# Fitting a Helical Minibinder to a Bacterial VOC Domain

A surface made of acidic side chains and exposed backbone poses a chemical problem, because water already solvates it well and a binder must replace whatever interactions it displaces. The site on this bacterial VOC domain-containing protein is of that kind, with several aspartates, a glycine-rich turn flanked by arginines, and an isoleucine at the end of the chain.

Target sequence: MPLSDFEVRASIAVSDIQRAVAFYEGILGLPALQSGPSATIADGSRIYGSGGKPALNVYQSSTAGQSSATLATWYVDDIDAVVDELTAAGVTFARYDDLVHDVKGITARAGGGRIAWFQDPDGNTFAVEADI

Starting minibinder, 87 residues: NPKYIFAAQRLLRRHVDANPNDEELLKLKAEFRDAYIEAKADPEKLKQANEVAAKYAKDFKEAEDDLEKAKEVLKKLLAELRAVLAQ

Predicted complex (target, then binder):
Amino acid sequence: MPLSDFEVRASIAVSDIQRAVAFYEGILGLPALQSGPSATIADGSRIYGSGGKPALNVYQSSTAGQSSATLATWYVDDIDAVVDELTAAGVTFARYDDLVHDVKGITARAGGGRIAWFQDPDGNTFAVEADI
Amino acid sequence: NPKYIFAAQRLLRRHVDANPNDEELLKLKAEFRDAYIEAKADPEKLKQANEVAAKYAKDFKEAEDDLEKAKEVLKKLLAELRAVLAQ
């Protein structure tokens, strides 16, 4: 059976699971899929949904924050509205010296579309992107 | 919030993702992007464009898994958007 028949999740290492809960649930608003009495927190991990599917396995590990690569990207409809909502919730969008960012931190891509980056408390990088 | 324009964009992305080498879909993608950029520059035209797209909302849903239906709907929508923009 080919691997492409099966769902995939991003695995995200964090240094402090309680701080991650405040960020991924409290700021990003992602639904926790294991909503029972604290069993996933006791193992130092949480599974978050996005787009109606399991998307992120967040787990506590000493390997947190060792990569600057973009770990996952949300493809959204209205990037201006999404960026505004995340900023109001407390997200700071990254600015890179070699890119042109608008006042919100959004960069237009050469091939079309627009993108903005942000980090969690451990420096794990994510993006929001839209085709228009 | 031009939600029906965004619904059309989601339909287009769905079919482009499934058919990345379809030249007709890639052309529609480029033309739809250009039409949206032009409409966004004029709030009244953007509102009118969204109202035009709203007429196709049921068609968007019916075309989610039907490539030829999606092409037909998106071409028709694009023609009407061009007419709005030409005013």

All structures and effects on binding described here come from computation rather than measurement.

At the start, helix 1 of the binder presents Phe6, Gln9, Arg10 and Arg13 to the region around target Asp77 and Asp131. Helix 2 sets Arg33 and Tyr36 against target Ile132, and Lys40 beside target Asp80. Swaps always refer to the binder, and each variant is compared with the parent sequence, meaning the best design up to that point.

## The periphery of the interface

The combination Asn21Gln/Ala35Ser/Ile37Ala/Ala41Glu is predicted to stabilize the complex and becomes the parent sequence. Position 21 lies in a loop and the others in helix 2, and none holds a steady target contact before or after. Elsewhere, binder Gln9 trades its hydrogen bond to target Asp131 for bonds to the backbone of Asp77, Asp131 and Ile132. A shift in seating may explain the gain, but no single swap can be credited.

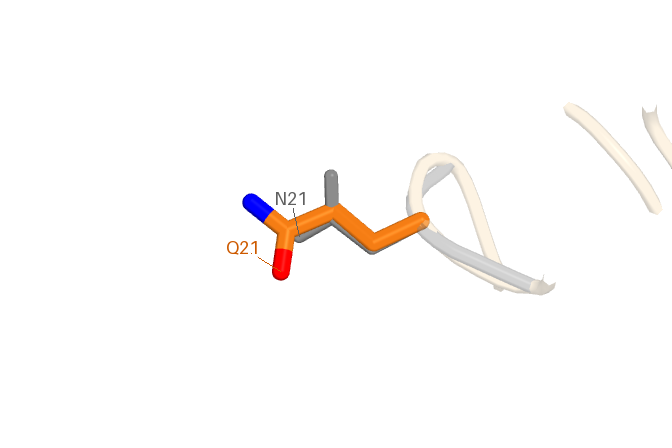
Asn21Gln, with the old binder laid onto the new pose and no target residue near enough to draw; close-ups show the old side chain in gray, the new in orange and target residues in blue. Throughout, dashed lines are the polar contacts of just the one model drawn; the text counts only contacts that most of the models share.

## The acidic loops and the glycine turn

Phe6Arg, in helix 1, scores far below the parent sequence. The phenyl ring rests against target Asp77, Asp78 and Ile132, whereas the arginine variant cannot be placed reliably on the target. Although neighboring aspartates might seem to invite a cation, this spot appears to prefer a flat, nonpolar surface.

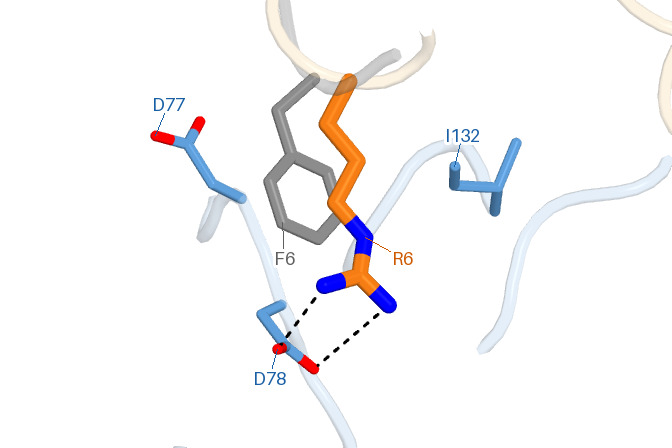
Phe6Arg beside target Asp77, Asp78 and Ile132.

Ala30Leu, in helix 2, brings a large predicted gain and is carried forward. Alanine has no lasting contact, while leucine just grazes target Ala110, Gly111 and Gly112. Glycines leave their backbone accessible, so a longer nonpolar side chain may cover it, though such light contact does not fully explain the size of the effect.

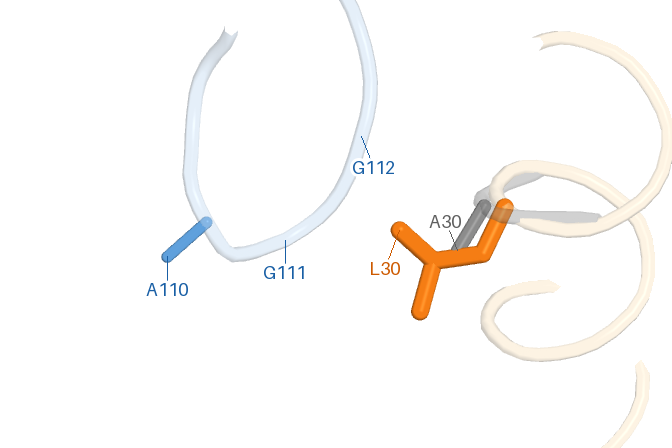
Ala30Leu with target Ala110, Gly111 and Gly112.

With Arg13Glu, in helix 1, predicted affinity falls sharply. Arginine lies against target Tyr75 and Asp131 and forms a salt bridge with the latter; with glutamate, no dependable binding mode emerges. The likely cause is that charge reversal turns attraction to Asp131 into repulsion.

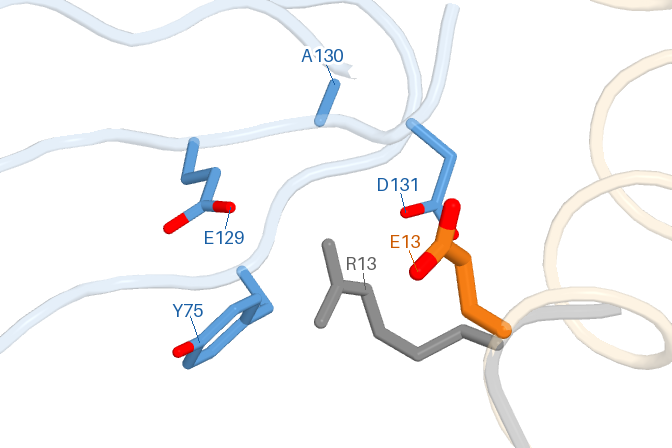
Arg13Glu, overlaid on the earlier pose, with target Tyr75, Glu129, Ala130 and Asp131.

## Around the target's terminal isoleucine

Tyr36Arg, in helix 2, is predicted to be very harmful. The tyrosine leans on target Ile132, and after the swap the binder's position becomes uncertain. An aromatic ring probably suits this branched hydrocarbon better than a flexible, charged chain does.

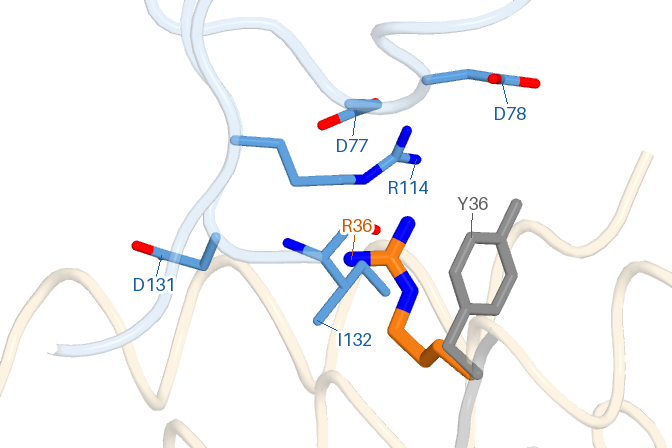
Tyr36Arg, overlaid on the earlier pose, with target Asp77, Asp78, Arg114, Asp131 and Ile132.

Ala37Ile scores above the parent sequence and is kept, restoring the starting residue in helix 2. Unlike alanine, isoleucine now reaches target Arg114, whose methylene groups can offer a nonpolar surface. Binder Arg33 and Lys40 also settle against target Asp131 and Asp80, respectively, while binder Arg13 leaves target Tyr75. Ile37 has no steady contact in the starting design, so its value may depend on the swaps acquired since.

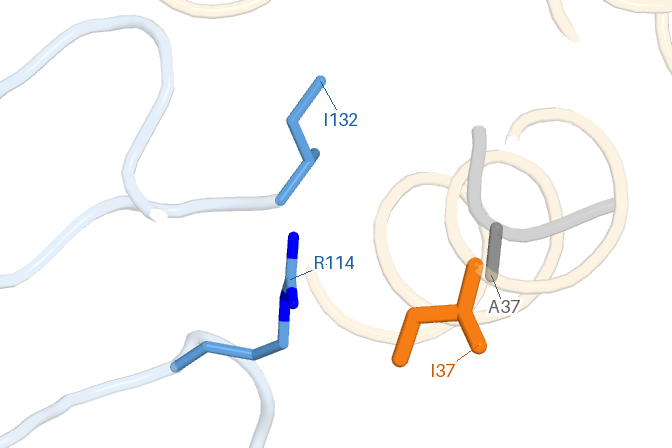
Ala37Ile with target Arg114 and Ile132.

## The loop bearing target Asp77

Arg10Met, in helix 1, gives a large predicted loss. A salt bridge to target Asp77 is reduced to a glancing touch. Binder Arg13 also shifts its packing from target Asp131 to Tyr75, and binder Lys40 fits less closely against target Asp80. Methionine keeps much of arginine's length, which suggests that the charged tip is what matters.

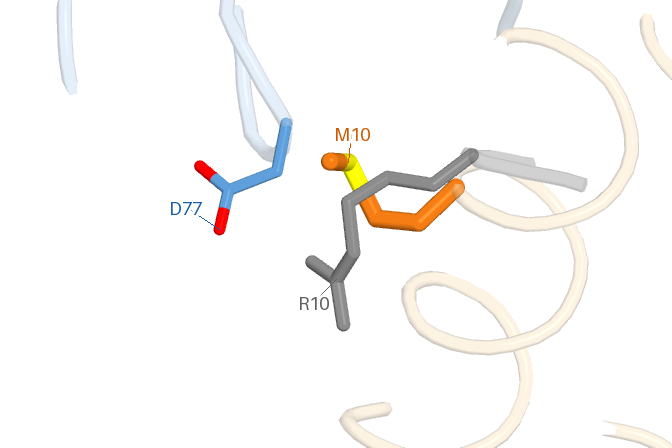
Arg10Met next to target Asp77.

Tyr36Arg, now made in the parent sequence that carries Ile37, is predicted to destabilize the complex greatly. Here arginine retains the contact with target Ile132 and adds a hydrogen bond to the Asp77 backbone. However, binder Phe6 parts from target Ile132, and binder Lys29 from target Gly112. Binder Arg13 regains target Tyr75 but loses a hydrogen bond to the Val76 backbone. The new bond apparently cannot pay for the disturbance around it.

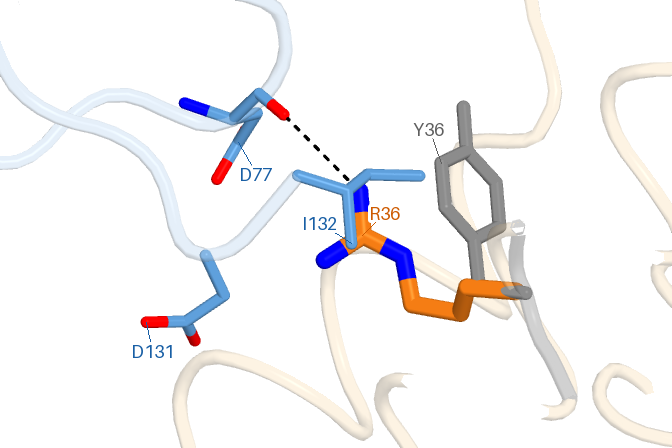
Tyr36Arg, with the old binder laid onto the new pose, near target Asp77, Asp131 and Ile132.

Predicted affinity falls with Gln9Val, in helix 1. Valine still touches target Asp131 and Ile132, but it cannot reproduce glutamine's hydrogen bonds to their backbone or to that of Asp77. Binder Arg13 also loses its bond to target Val76, and binder Arg33 draws away from target Gly112 and Asp131. Filling the space seems to do only part of the amide's job.

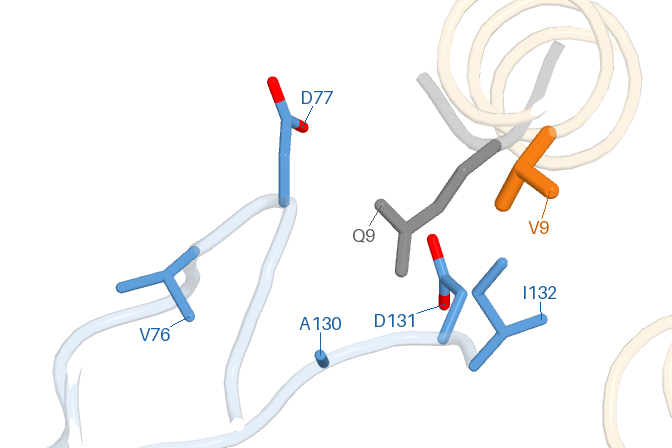
Gln9Val among target Val76, Asp77, Ala130, Asp131 and Ile132.

Gln9Asn/Arg13Met/Ile37Asp/Lys40Asn scores far below the parent sequence and yields no trustworthy docked arrangement. It shortens the amide that reaches the target backbone, removes the cations paired with target Asp131 and Asp80, and puts a carboxylate in place of the nonpolar contact with target Arg114. Any of these could contribute, and their effects cannot be separated.

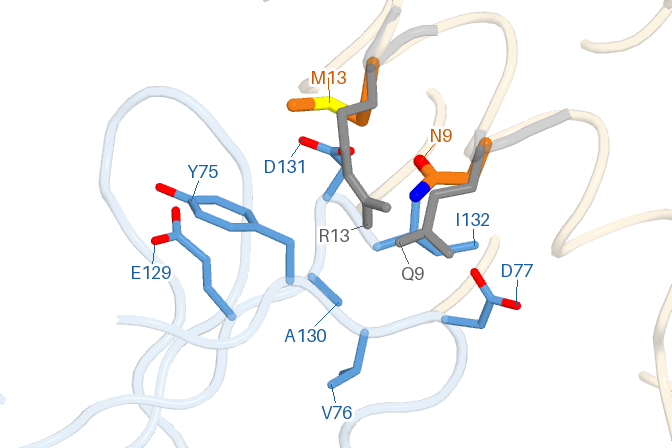
Gln9Asn and Arg13Met, overlaid on the earlier pose, with target residues including Val76, Asp77, Asp131 and Ile132.

## The contact face of helix 2

Arg33Leu is predicted to be strongly destabilizing. Arginine runs along target Gly112, Gly113, Arg114, Asp131 and Ile132, and hydrogen-bonds to the backbone of Arg109 and Gly113. Leucine preserves most of that packing but gives up Asp131 and the hydrogen bonds, pointing to the guanidinium group as the important feature.

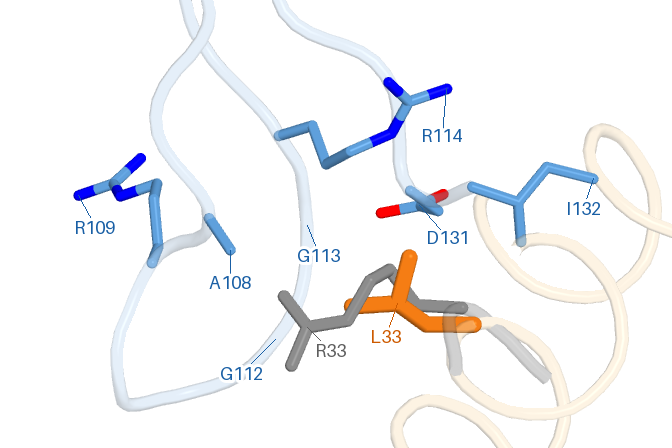
Arg33Leu with target residues including Arg109, Gly112, Gly113, Arg114 and Asp131.

Val16Lys/Asp17Arg/Leu26Lys/Lys29Arg produces a large predicted loss, leaving the complex poorly defined. In the parent sequence, Val16 and Asp17 of helix 1 have no steady target partner. In helix 2, Leu26 brushes target Gly111, and Lys29 lies against target Gly112 while pairing with Asp131. No one swap can be blamed, but extra positive charge is evidently no guarantee of a better fit to an acidic site.

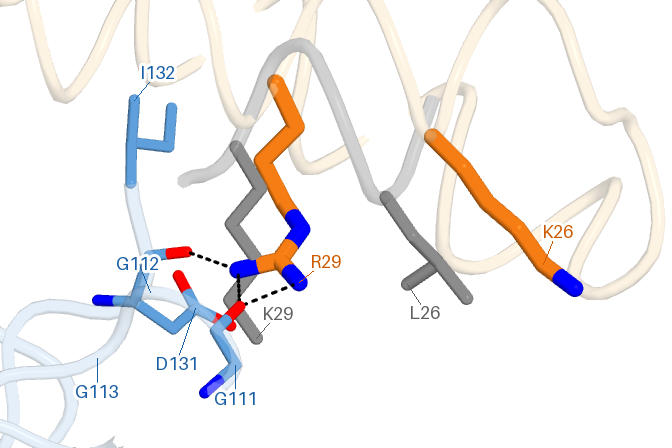
Lys29Arg and Leu26Lys near target Gly111, Gly112, Gly113, Asp131 and Ile132.

With Arg33His, predicted affinity falls steeply. Histidine stays against target Gly112, Gly113 and Arg114 and keeps the backbone bond to Gly113, but loses Arg109, Asp131 and Ile132. Binder Lys29 also slips off target Gly112. Taken with the leucine variant, this suggests that position 33 needs long reach as well as hydrogen-bond donors.

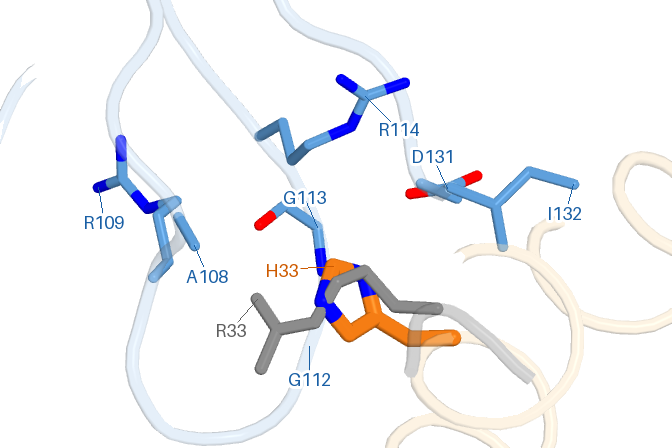
Arg33His with target residues including Arg109, Gly113, Arg114, Asp131 and Ile132.

Phe6Met/Gln9Arg/Arg33Gln/Lys40Arg, spanning both helices, is predicted to be very harmful, and no credible pose results. It replaces the ring beside target Ile132, the side chains bonded to the target backbone near Asp77 and Gly113, and the partner of target Asp80. The loss agrees with the single swaps at positions 6, 9 and 33, although these particular replacements are not isolated.

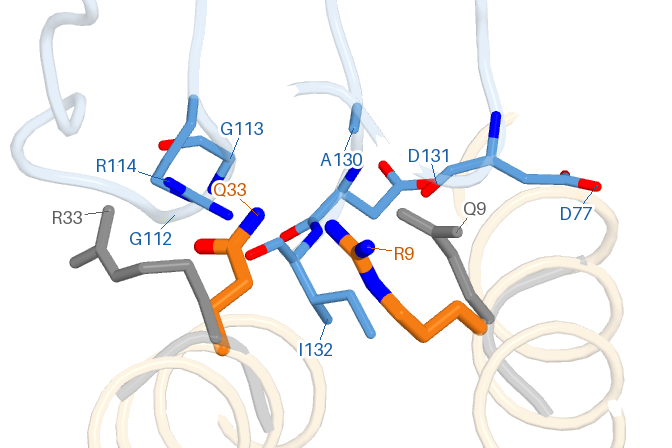
Arg33Gln and Gln9Arg, overlaid on the earlier pose, with target residues including Asp77, Gly113, Asp131 and Ile132.

Lys29His scores far below the parent sequence. Lysine both touches target Gly112 and forms a salt bridge with Asp131, whereas the histidine variant has no reliable placement. Being shorter and mostly uncharged at neutral pH, histidine probably cannot sustain that bridge.

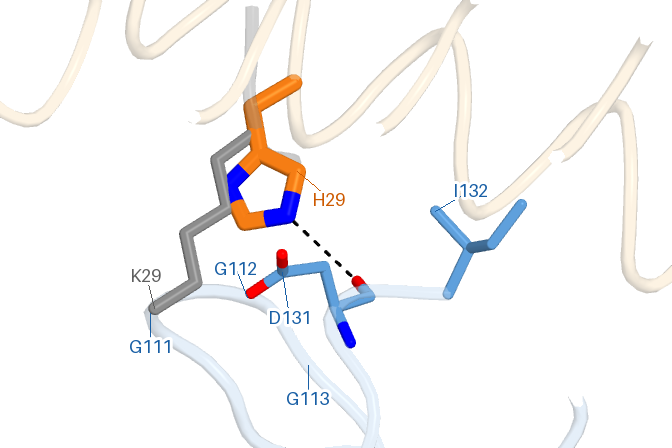
Lys29His near target Gly111, Gly112, Gly113, Asp131 and Ile132.

Lys40Leu brings a large predicted loss. Lysine lies against target Asp80 and pairs with its carboxylate, but also sits near the like charge of target Arg114. Leucine removes attraction and repulsion together, and the binding mode becomes uncertain. The salt bridge seems to be worth more than the repulsion costs.

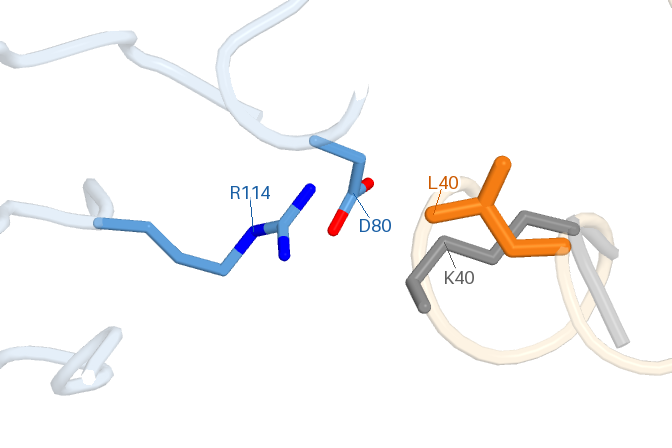
Lys40Leu, overlaid on the earlier pose, with target Asp80 and Arg114.

Phe32Met/Arg33Leu/Tyr36Phe/Lys40Leu is predicted to destabilize the complex severely, with no convincing fit to the target. Binder Phe32, Arg33 and Tyr36 all contact target Ile132 in the parent sequence, and Lys40 pairs with target Asp80. Each leucine swap is already a large predicted loss alone, so little can be inferred about Phe32Met or Tyr36Phe.

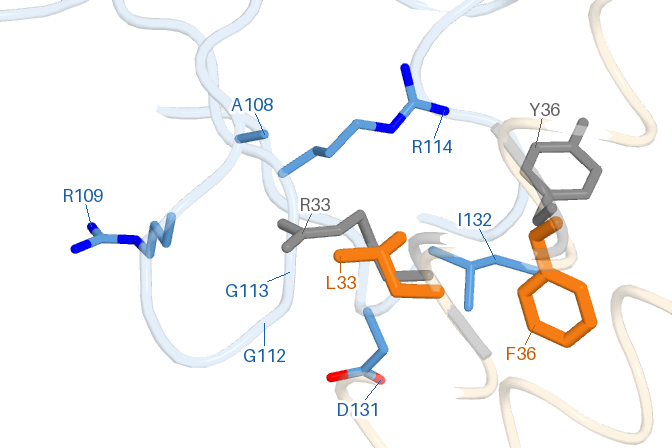
Arg33Leu and Tyr36Phe, overlaid on the earlier pose, with target residues including Arg109, Gly113, Arg114 and Ile132.

## The interface as a whole

The best design carries Asn21Gln/Ala30Leu/Ala35Ser/Ala41Glu, with Ile37 restored. It scores far above the starting design, and its interface is predicted with confidence.

Final sequence: NPKYIFAAQRLLRRHVDANPQDEELLKLKLEFRDSYIEAKEDPEKLKQANEVAAKYAKDFKEAEDDLEKAKEVLKKLLAELRAVLAQ

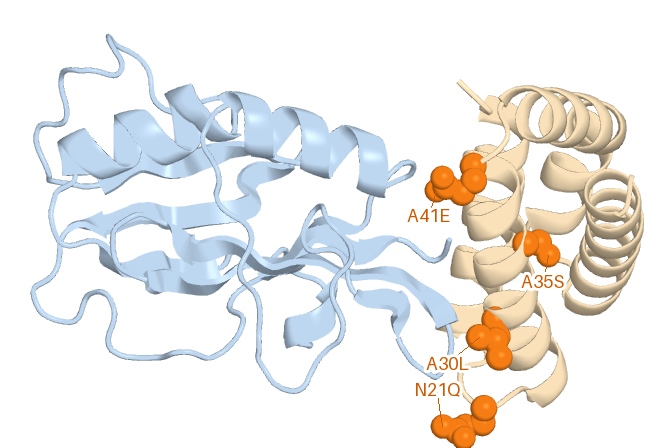
The final complex, with the target in pale blue, the binder in pale orange and side chains that differ from the start as orange spheres.

The predictions favor a binder with precisely placed cations: Arg10 for target Asp77, Arg13 and Lys29 for target Asp131, and Lys40 for target Asp80. They also favor polar side chains long enough to hydrogen-bond to the target backbone, as binder Gln9, Arg13 and Arg33 do.

Around target Ile132, the preferred binder residues are the aromatic Phe6 and Tyr36, joined by Phe32, whose separate contribution is untested. Larger aliphatic side chains are favored over alanine at binder positions 30 and 37, where leucine meets the target's glycine turn and isoleucine meets its Arg114.

The swaps to avoid, by these predictions, are those that neutralize or reverse a salt bridge, shorten a backbone-binding side chain, trade an interface ring for arginine, or add positive charge without a specific partner.